# Tuning a nanobody against ribosomal protein uL24

The target is large ribosomal subunit protein uL24 from Caulobacter vibrioides.

Target sequence: MAAKIKKGDRVVVLAGKDKGKQGSVLQVLPKDNRVVVEGVNMVSRHTKPTQADPQGGIKNKEAALHVSNVAVVDSNGKPTRVGFKIEGDKKVRVAKTTGEVING

Starting nanobody, numbered sequentially like the target: QVQLQESGGGLVQAGGSLRLSCAASGTIYKIAIMGWYRQAPGKEREFVATIPSDGTTYYADSVKGRFTISRDNAKNTVYLQMNSLKPEDTAVYYCAVWVLLEPGRLNYSLYWGQGTQVTVSS

Structure prediction before any mutation:
């Protein structure tokens, strides 16, 4: 089955503390059914000083969240299910709400 | 291709109000999402509010009940009404728009405004 959510997709968070936030998918973790979304699920991490970052300190970064908690957004900004269609010789993802091709 | 003009920032005492505006112009098929982000000194830019074209609103928890986002699709303009301002709201506020340049494809282009300073004194 072709992947429904890919790096670069714009998604909206459906539940939890970040419900309603939208961001781009930075990374897909398919073994865990999780994604990392820009600006979503921010956590603070203590980092120790290094030559590349001699100050170290508290850094904010995105933690992964389960794919069931996000949806791709369509051109109206609404959450959509992902379908597939054939475009030429290729199977492409489409937003089921509007029929638009997702990030071709 | 797309330009954003922000206005409405300034200095205000705690408990006060400000209204930010951001107008988008240029070659645009559709503005799917408009929003506001902010960046305080020494911190990363953070989400404040977004409003898709259907008018559904989304807010960061820190601003819920105090800020109201709205948009005027005819003017391609987004607004942020900020009430009950606190010193921790002090930041540069950035307008952001996700634009589609052609129909039939979800290939968003993100544009940022130059930012407008909001300073809330105690």
């Amino acid at each position: 089955m072709a992947a429904k959510i890919k790096k670069g997709d714009r998604v909206v968070v459906l539940a939890g503390k970040d419900k309603g936030k939208q961001g781009s998918v930075l990374q897909v973790l398919p073994k865990d059914n999780r994604v990392v979304v820009e600006g979503v699920n921010m956590v603070s991490r203590h980092t120790k000083p290094t030559q590349a970052d001699p100050q170290g300190g508290i850094k904010n970064k995105e933690a992964a969240l389960h794919v069931s908690n996000v949806a791709v957004v369509d051109s109206n900004g609404k959450p959509t299910r992902v379908g597939f269609k054939i475009e030429g010789d290729k199977k492409v993802r489409v937003a089921k709400t509007t029929g638009e091709v997702i990030n071709g | 291709q797309v330009q954003l003009q922000e206005s409405g920032g300034g200095l205000v005492q705690a408990g006060g109000s400000l209204r930010l505006s951001c107008a988008a112009s240029g070659t645009i098929y559709k503005i799917a999402i408009m929003g506001w982000y902010r960046q305080a000194p020494g911190k990363e830019r953070e989400f404040v509010a977004t409003i898709p074209s259907d008018g559904t609103t989304y807010y960061a928890d820190s601003v819920k009940g105090r800020f109201t986002i709205s948009r005027d699709n005819a003017k391609n303009t987004v607004y942020l009404q900020m009430n009950s301002l606190k010193p921790e709201d002090t930041a540069v506020y950035y307008c952001a728009v996700w634009v589609l340049l052609e129909p039939g494809r979800l290939n968003y282009s993100l544009y940022w405004g130059q930012g407008t300073q909001v300073t809330v004194s105690s």

Nothing here is measured in a lab: the structures are computed, and each effect is judged by how a prediction model scores the interface.

## Round 1: S53H/Y108D

S53H in CDR2 and Y108D in CDR3 leave predicted binding essentially unchanged. The binder's S53 hydrogen-bonds to the backbone of target N76, whereas histidine simply rests against that residue. Y108 lies against target R10 and hydrogen-bonds to the backbone of target D74, while the shorter aspartate only grazes the target's G8 and R10.

Neither hydrogen bond seems essential in this setting. The starting design stays.

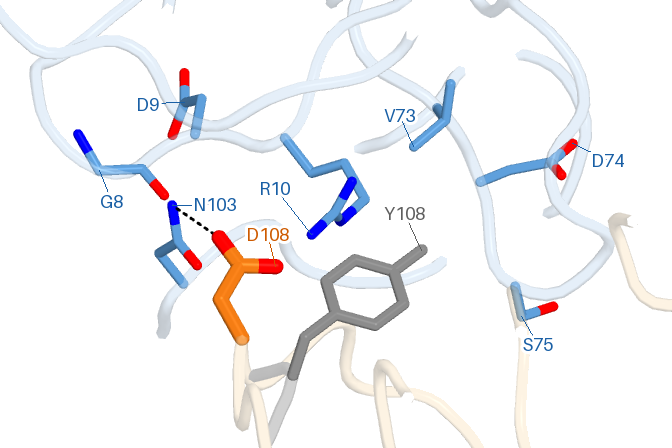
Y108D near target G8, R10 and D74, with the old side chain in gray, the new one in orange and target residues in blue. Each close-up shows one of several predicted models, with close polar atoms joined by dashes; the text counts only contacts that most of the models share.

## Round 2: G104S/L106E

With G104S/L106E, both in CDR3, predicted binding is reduced. In the starting design, the binder's G104 and L106 form backbone hydrogen bonds with target V101, and L106 forms another with target N103. The leucine side chain nestles among the target's D74, S75, E100 and I102.

The variant cannot be placed reliably on the target. Glutamate would bring a negative charge close to two acidic residues, and serine may restrict a bend that glycine allows. Either could be responsible, and both are dropped.

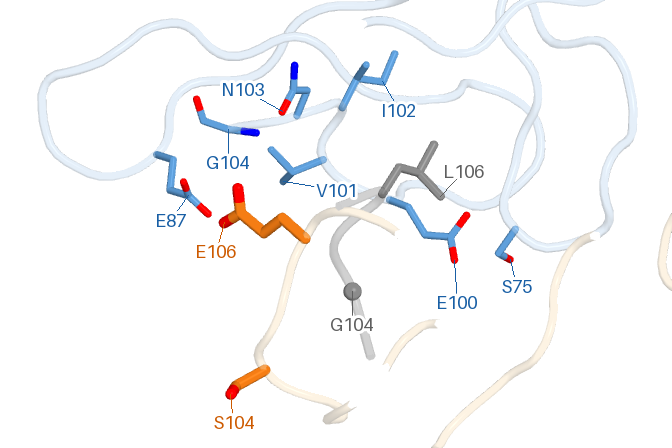
G104S/L106E laid onto the earlier pose, beside target S75, E100, V101 and I102.

## Round 3: L100K/R105L

The CDR3 pair L100K/R105L is inferior to the starting design by the score. The binder's L100 sits against target S75, and R105 forms a salt bridge with target E87.

No dependable complex emerges, so the new contacts are unknown. Leucine cannot make a salt bridge, and lysine puts a charge where a nonpolar side chain was, but the two effects cannot be separated. Neither replacement is kept.

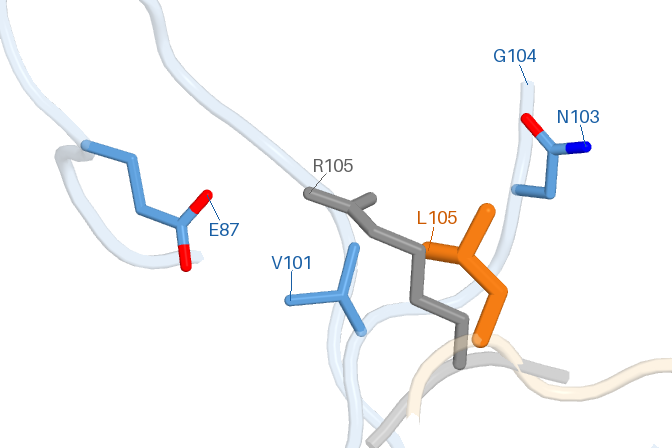
R105L with target E87, V101 and N103.

## Round 4: Y58L/Y108L

Predicted binding holds about level with Y58L in CDR2 and Y108L in CDR3. Each leucine keeps the partner its tyrosine had: target G20 for position 58 and target R10 for position 108. The hydrogen bond to the backbone of target D74 disappears, as do the contacts of binder F47 with target K21 and binder L106 with target E100.

Nonpolar bulk appears to be an adequate substitute for both rings here. It brings no gain, so the starting design remains.

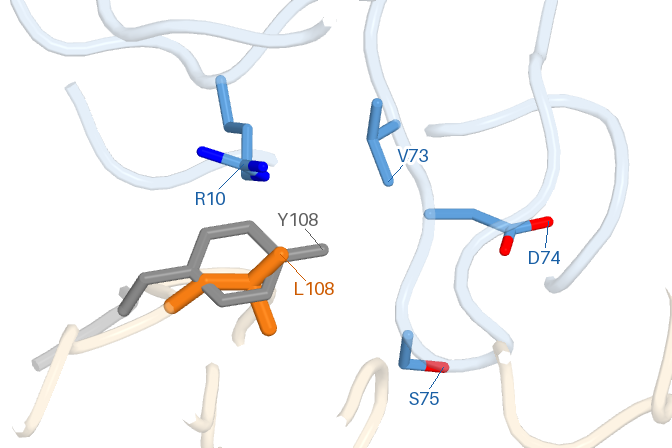
Y108L next to target R10, V73 and D74.

## Round 5: A32P/D54G

A32P in CDR1 and D54G in CDR2 improve predicted binding. Proline touches target S75, just as alanine does. D54 leans on target K78 and forms a salt bridge with it, while glycine gives that up for a backbone-to-backbone hydrogen bond with target N76.

Glycine's flexibility may let CDR2 fit the target loop more closely, and proline may stiffen CDR1 in a useful shape. The credit belongs to the pair, which shows that losing a salt bridge can be part of a good trade. This becomes the best design so far.

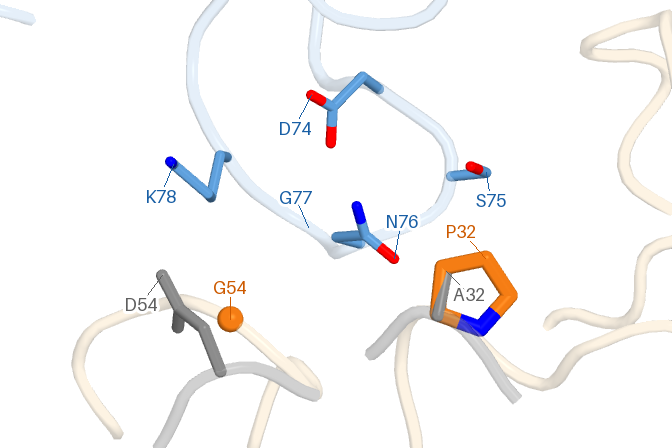
A32P/D54G along the target loop from D74 to K78.

## Round 6: L106I

The single CDR3 replacement L106I reduces predicted binding. Leucine contacts the target's D74, S75, E100 and I102 while its backbone bonds to target V101. With isoleucine, the model finds no convincing arrangement.

The two side chains have the same size and similar hydrophobicity, so shape is the likely issue. Isoleucine branches right next to the backbone, which could spoil both the side-chain fit and the pairing with the target strand. Leucine stays.

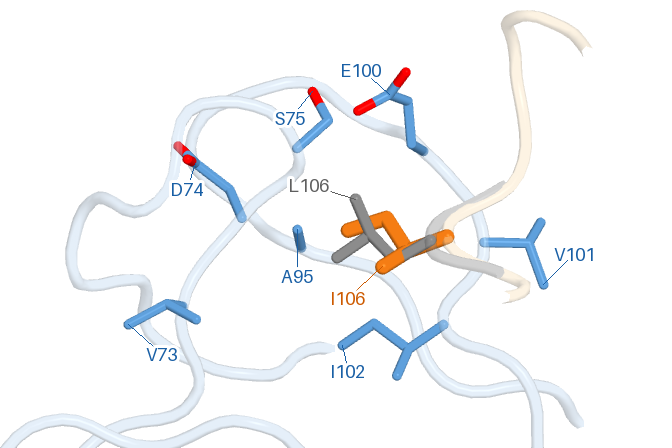
L106I among target D74, S75, E100, V101 and I102.

## Round 7: N107R

By the score, N107R in CDR3 is superior to the best design so far. The asparagine lies against target N103 and hydrogen-bonds to the backbone of target G104. Arginine only brushes N103, though binder I33 picks up a contact with target V73.

The local contacts do not explain the gain. An indirect effect on the loop's position is possible, as is attraction to the target's nearby acidic residues. N107R is carried forward.

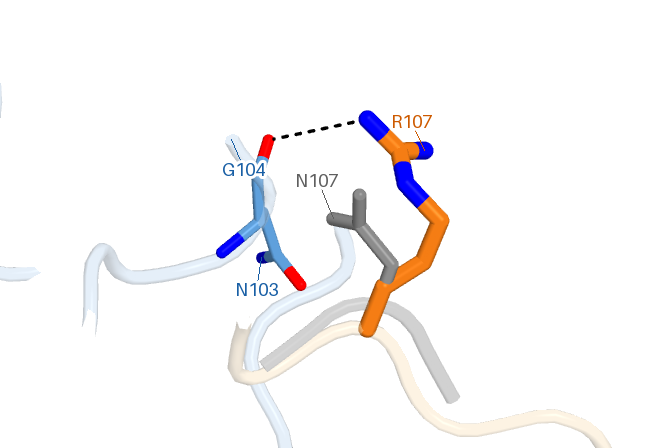
N107R beside target N103 and G104.

## Round 8: P32K/Y108V

Predicted binding is sharply reduced by P32K in CDR1 together with Y108V in CDR3. Before the change, P32 touches target S75, and Y108 lies on target R10 while hydrogen-bonding to the backbone of target V73 and D74. Afterward, the binder has no trustworthy placement.

Lysine is long, charged and flexible where proline is compact and rigid, and valine loses the tyrosine's reach and hydroxyl. Earlier designs tolerate changes at 108, which casts some suspicion on the lysine without isolating it. Both are discarded.

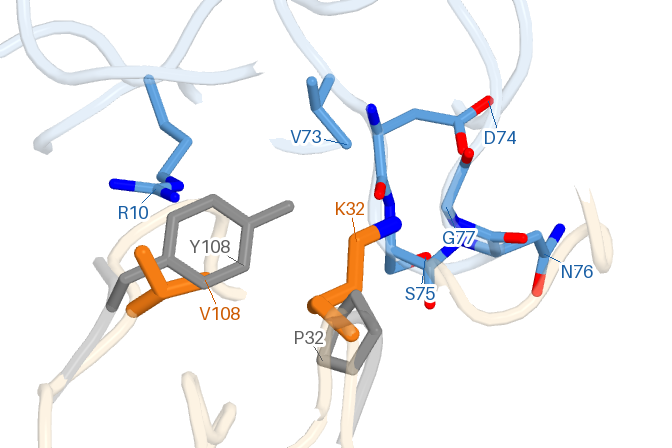
P32K/Y108V overlaid on the earlier pose, with target R10 and V73 through G77.

## Round 9: P32K/R105I

Combining P32K with the CDR3 replacement R105I gives a design that is far inferior by the score. In the best design so far, R105 forms its salt bridge with target E87, contacts the target's V101 and G104, and hydrogen-bonds to the backbone of that glycine. Isoleucine can supply neither polar interaction, and lysine again replaces the proline beside target S75.

The variant's pose is too uncertain to read. P32K is common to this drop and the previous one, but either of its partners could also be harmful. Nothing is kept.

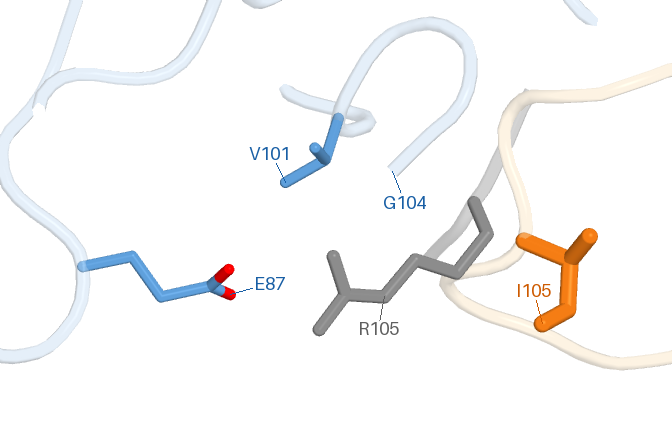
R105I superimposed on the earlier pose, near target E87, V101 and G104.

## Round 10: I33F/Y58F

Predicted binding is improved with I33F in CDR1 and Y58F in CDR2. I33 touches the target's R10, Q22 and V73. Phenylalanine keeps Q22 and V73 but exchanges R10 for G77. At position 58, the ring retains target G20 and K21 and adds target D18.

Target G20 has no side chain, so it plausibly offers a flat surface for a ring, and the tyrosine hydroxyl seems dispensable. Either replacement could drive the gain, and both enter the best design so far.

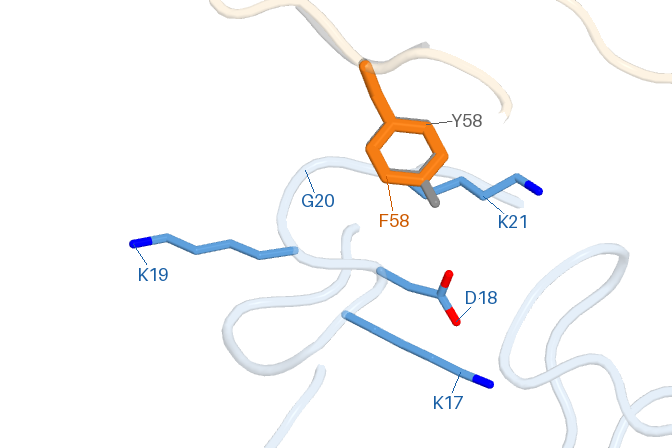
Y58F against the target stretch from K17 to K21.

## Round 11: K30Q/Y108L

K30Q in CDR1 with Y108L in CDR3 greatly reduces predicted binding. K30 rests on target S75 and hydrogen-bonds to both S75 and N76. Y108 covers target R10 and bonds to the backbone of target V73 and D74. The variant yields no reliable pose.

Y108L is tolerated in round 4, so the shorter, uncharged glutamine at 30 is a natural suspect. The design has changed since then, however, and may now depend more on the tyrosine. Both original residues stay.

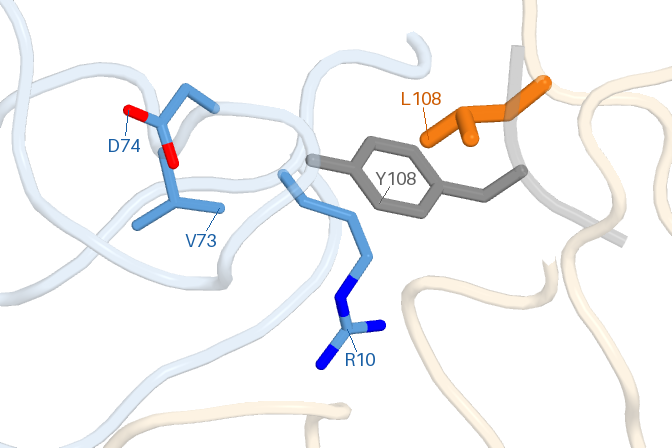
Y108L with target R10, V73 and D74.

## Round 12: P52L

On its own, P52L in CDR2 is far inferior to the best design so far by the score. Leucine touches target G77 as proline does, but the surroundings shift. Binder F33 loses target G77, and binder F58 loses target D18 and K21. New hydrogen bonds, from binder T50 to target Q22 and from R105 to the backbone of target G104, evidently do not compensate.

One reading is that leucine and the bulky F33 compete for space near G77. The replacement is not adopted.

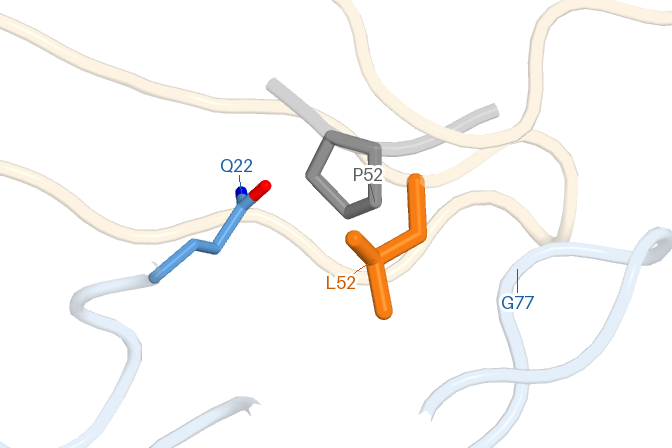
P52L near target Q22 and G77.

## Round 13: P32Y/L106N

A large reduction in predicted binding follows P32Y in CDR1 and L106N in CDR3. Tyrosine puts a big ring where proline meets target S75. Asparagine puts a polar amide into leucine's place among the target's D74, S75, E100 and I102.

The model cannot settle on a complex. The result agrees with the earlier setbacks at both positions, though it cannot apportion the damage. The best design so far stands.

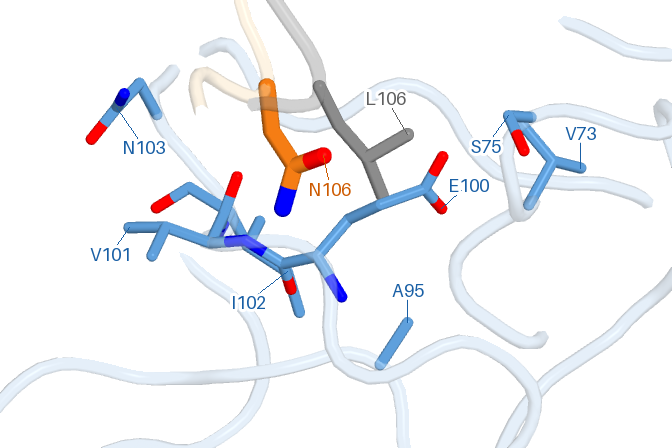
L106N placed on the earlier pose, among target S75, E100, V101 and I102.

## Round 14: P32G/S53G

With P32G in CDR1 and S53G in CDR2, predicted binding is much reduced. P32 touches target S75 and S53 bonds to the backbone of target N76, but neither glycine holds a consistent contact. Binder K30 stops resting on S75, F33 loses target Q22, and F47 loses target K21, while R107 gains contact with target N103.

The added glycines probably loosen both loops, especially with G54 already next to position 53. Both replacements are set aside.

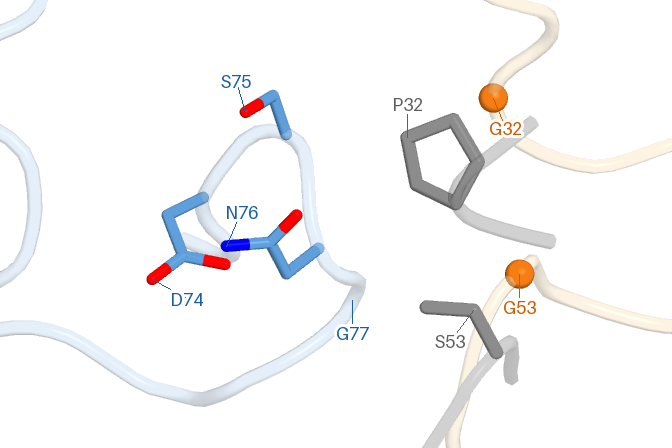
P32G/S53G beside target D74, S75, N76 and G77.

## Round 15: P32A/F33I

P32A/F33I restores two starting residues in CDR1 and is markedly inferior by the score. Alanine only skims target S75. Isoleucine has just a faint contact with target Q22, where phenylalanine reaches Q22, V73 and G77. Binder F58 also loses target D18.

CDR1 seems to lose its close fit when both side chains shrink. I33 works alongside P32 in earlier designs, which hints that the proline matters. The reversion is not kept.

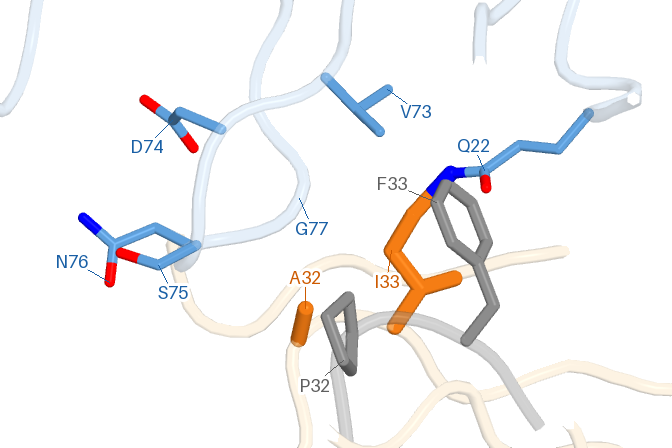
P32A/F33I with target Q22, V73, S75 and G77.

## Round 16: L100R/G104F

The CDR3 replacements L100R/G104F reduce predicted binding severely. The binder's L100 contacts target S75, and its G104 pairs backbone to backbone with target V101. The variant has no credible docked position.

As in round 3, a long, positive side chain replaces L100, and as in round 2, the binder's G104 gains a side chain. Both changes are plausible liabilities, though neither is tested alone. Both are dropped.

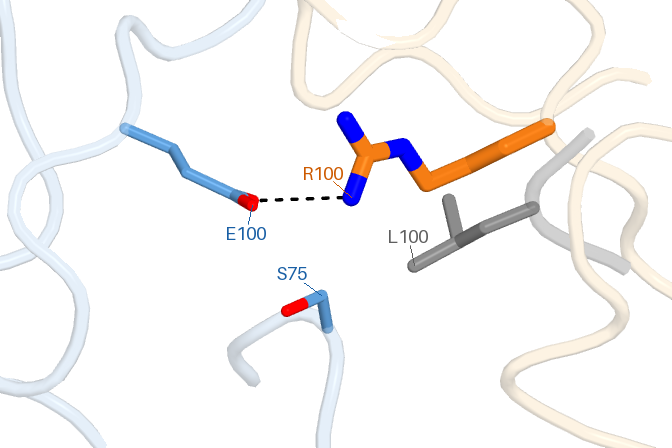
L100R near target S75 and E100.

## Round 17: F33I/P52L

F33I in CDR1 with P52L in CDR2 improves predicted binding. Isoleucine gives up target G77 and regains R10, keeping Q22 and V73. Leucine now reaches the target's V12 and V73 as well as G77. Binder S53 and G54 add hydrogen bonds to the backbone of G77, and binder T56 meets target G20, while K30 loses its hydrogen bond to target S75.

This variant differs from that of round 12 only at position 33, so the value of L52 depends on its neighbor. The smaller isoleucine apparently leaves room for leucine to settle on the two valines. The pair becomes part of the best design so far.

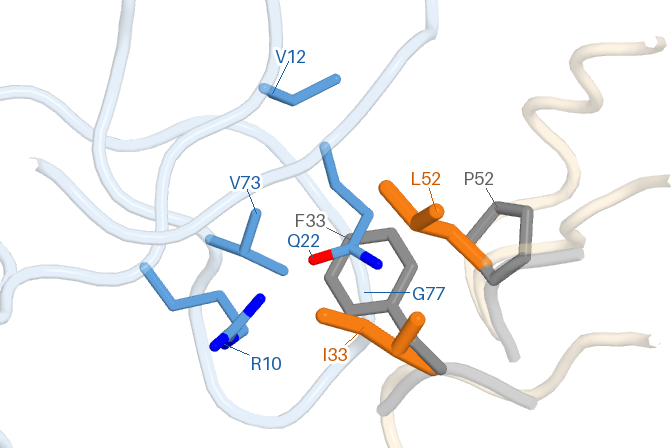
F33I/P52L against target R10, V12, Q22, V73 and G77.

## Round 18: T50L/G54S

By the score, T50L/G54S in CDR2 is far inferior. T50 barely reaches target Q22, and leucine makes similarly faint contact with target V12 and G20. G54 bonds through its backbone to target N76 and G77. Serine bonds to the backbone of G77 and touches G77 and K78, but loses the N76 bond.

Binder L52 comes off both target valines, and I33 comes off target R10. Binder F58 gains target V12 and K19, and W98 gains target Q22, but these seem a poor exchange. Crowding at 50 or a changed turn at 54 could be the cause, and neither replacement is kept.

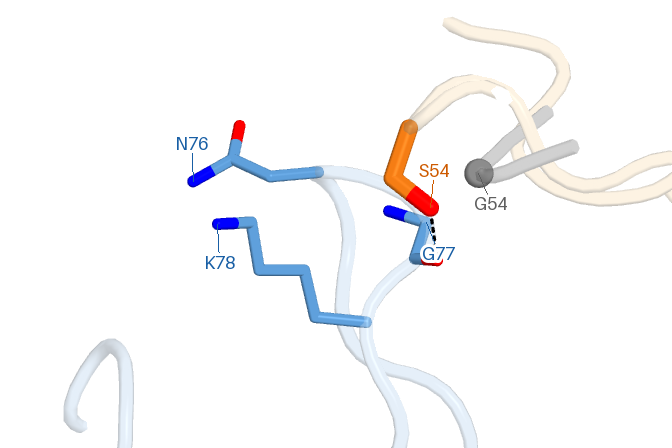
G54S beside target N76, G77 and K78.

## The best design

The round 17 design is the best overall, carrying A32P/P52L/D54G/Y58F/N107R. Its predicted binding is greatly improved over the start, and its interface is modelled with confidence.

Final sequence: QVQLQESGGGLVQAGGSLRLSCAASGTIYKIPIMGWYRQAPGKEREFVATILSGGTTFYADSVKGRFTISRDNAKNTVYLQMNSLKPEDTAVYYCAVWVLLEPGRLRYSLYWGQGTQVTVSS

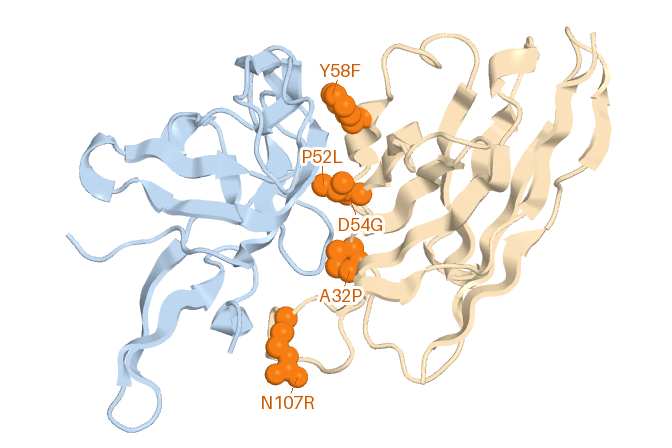
The whole final complex, with the target in pale blue, the binder in pale orange and side chains that differ from the start as orange spheres.

## What this target wants from a binder

The predictions favor a close fit around the target loop from D74 to K78. On the binder, that means a compact, rigid P32 against S75, with K30 and L100 alongside, and S53 and G54 hydrogen-bonding to the backbone of N76 and G77. A salt bridge to target K78 is dispensable.

The target's V12 and V73 favor aliphatic side chains that fit together, here I33 and L52. Binder F58 covers target G20 and its neighbors, while W98 and Y108 lie against target R10. Position 108 is forgiving in the starting design, but later variants that change it fare badly, so tyrosine is the safer choice.

Along the target strand at V101, the predictions favor backbone pairing through the binder's G104 and L106, with R105 reaching target E87. Leucine at 106 is preferred even to isoleucine. Arginine at 107 also helps, for reasons the contacts leave open.

The clearest things to avoid are isoleucine at 106 and leucine at 52 next to F33. The predictions also disfavor variants that replace K30 or P32, put a positive charge at 100, add a side chain at 104, make 105 nonpolar or 106 polar, introduce glycine at 53, or enlarge 50 and 54 together. Those warnings come from paired replacements, so each is less certain on its own.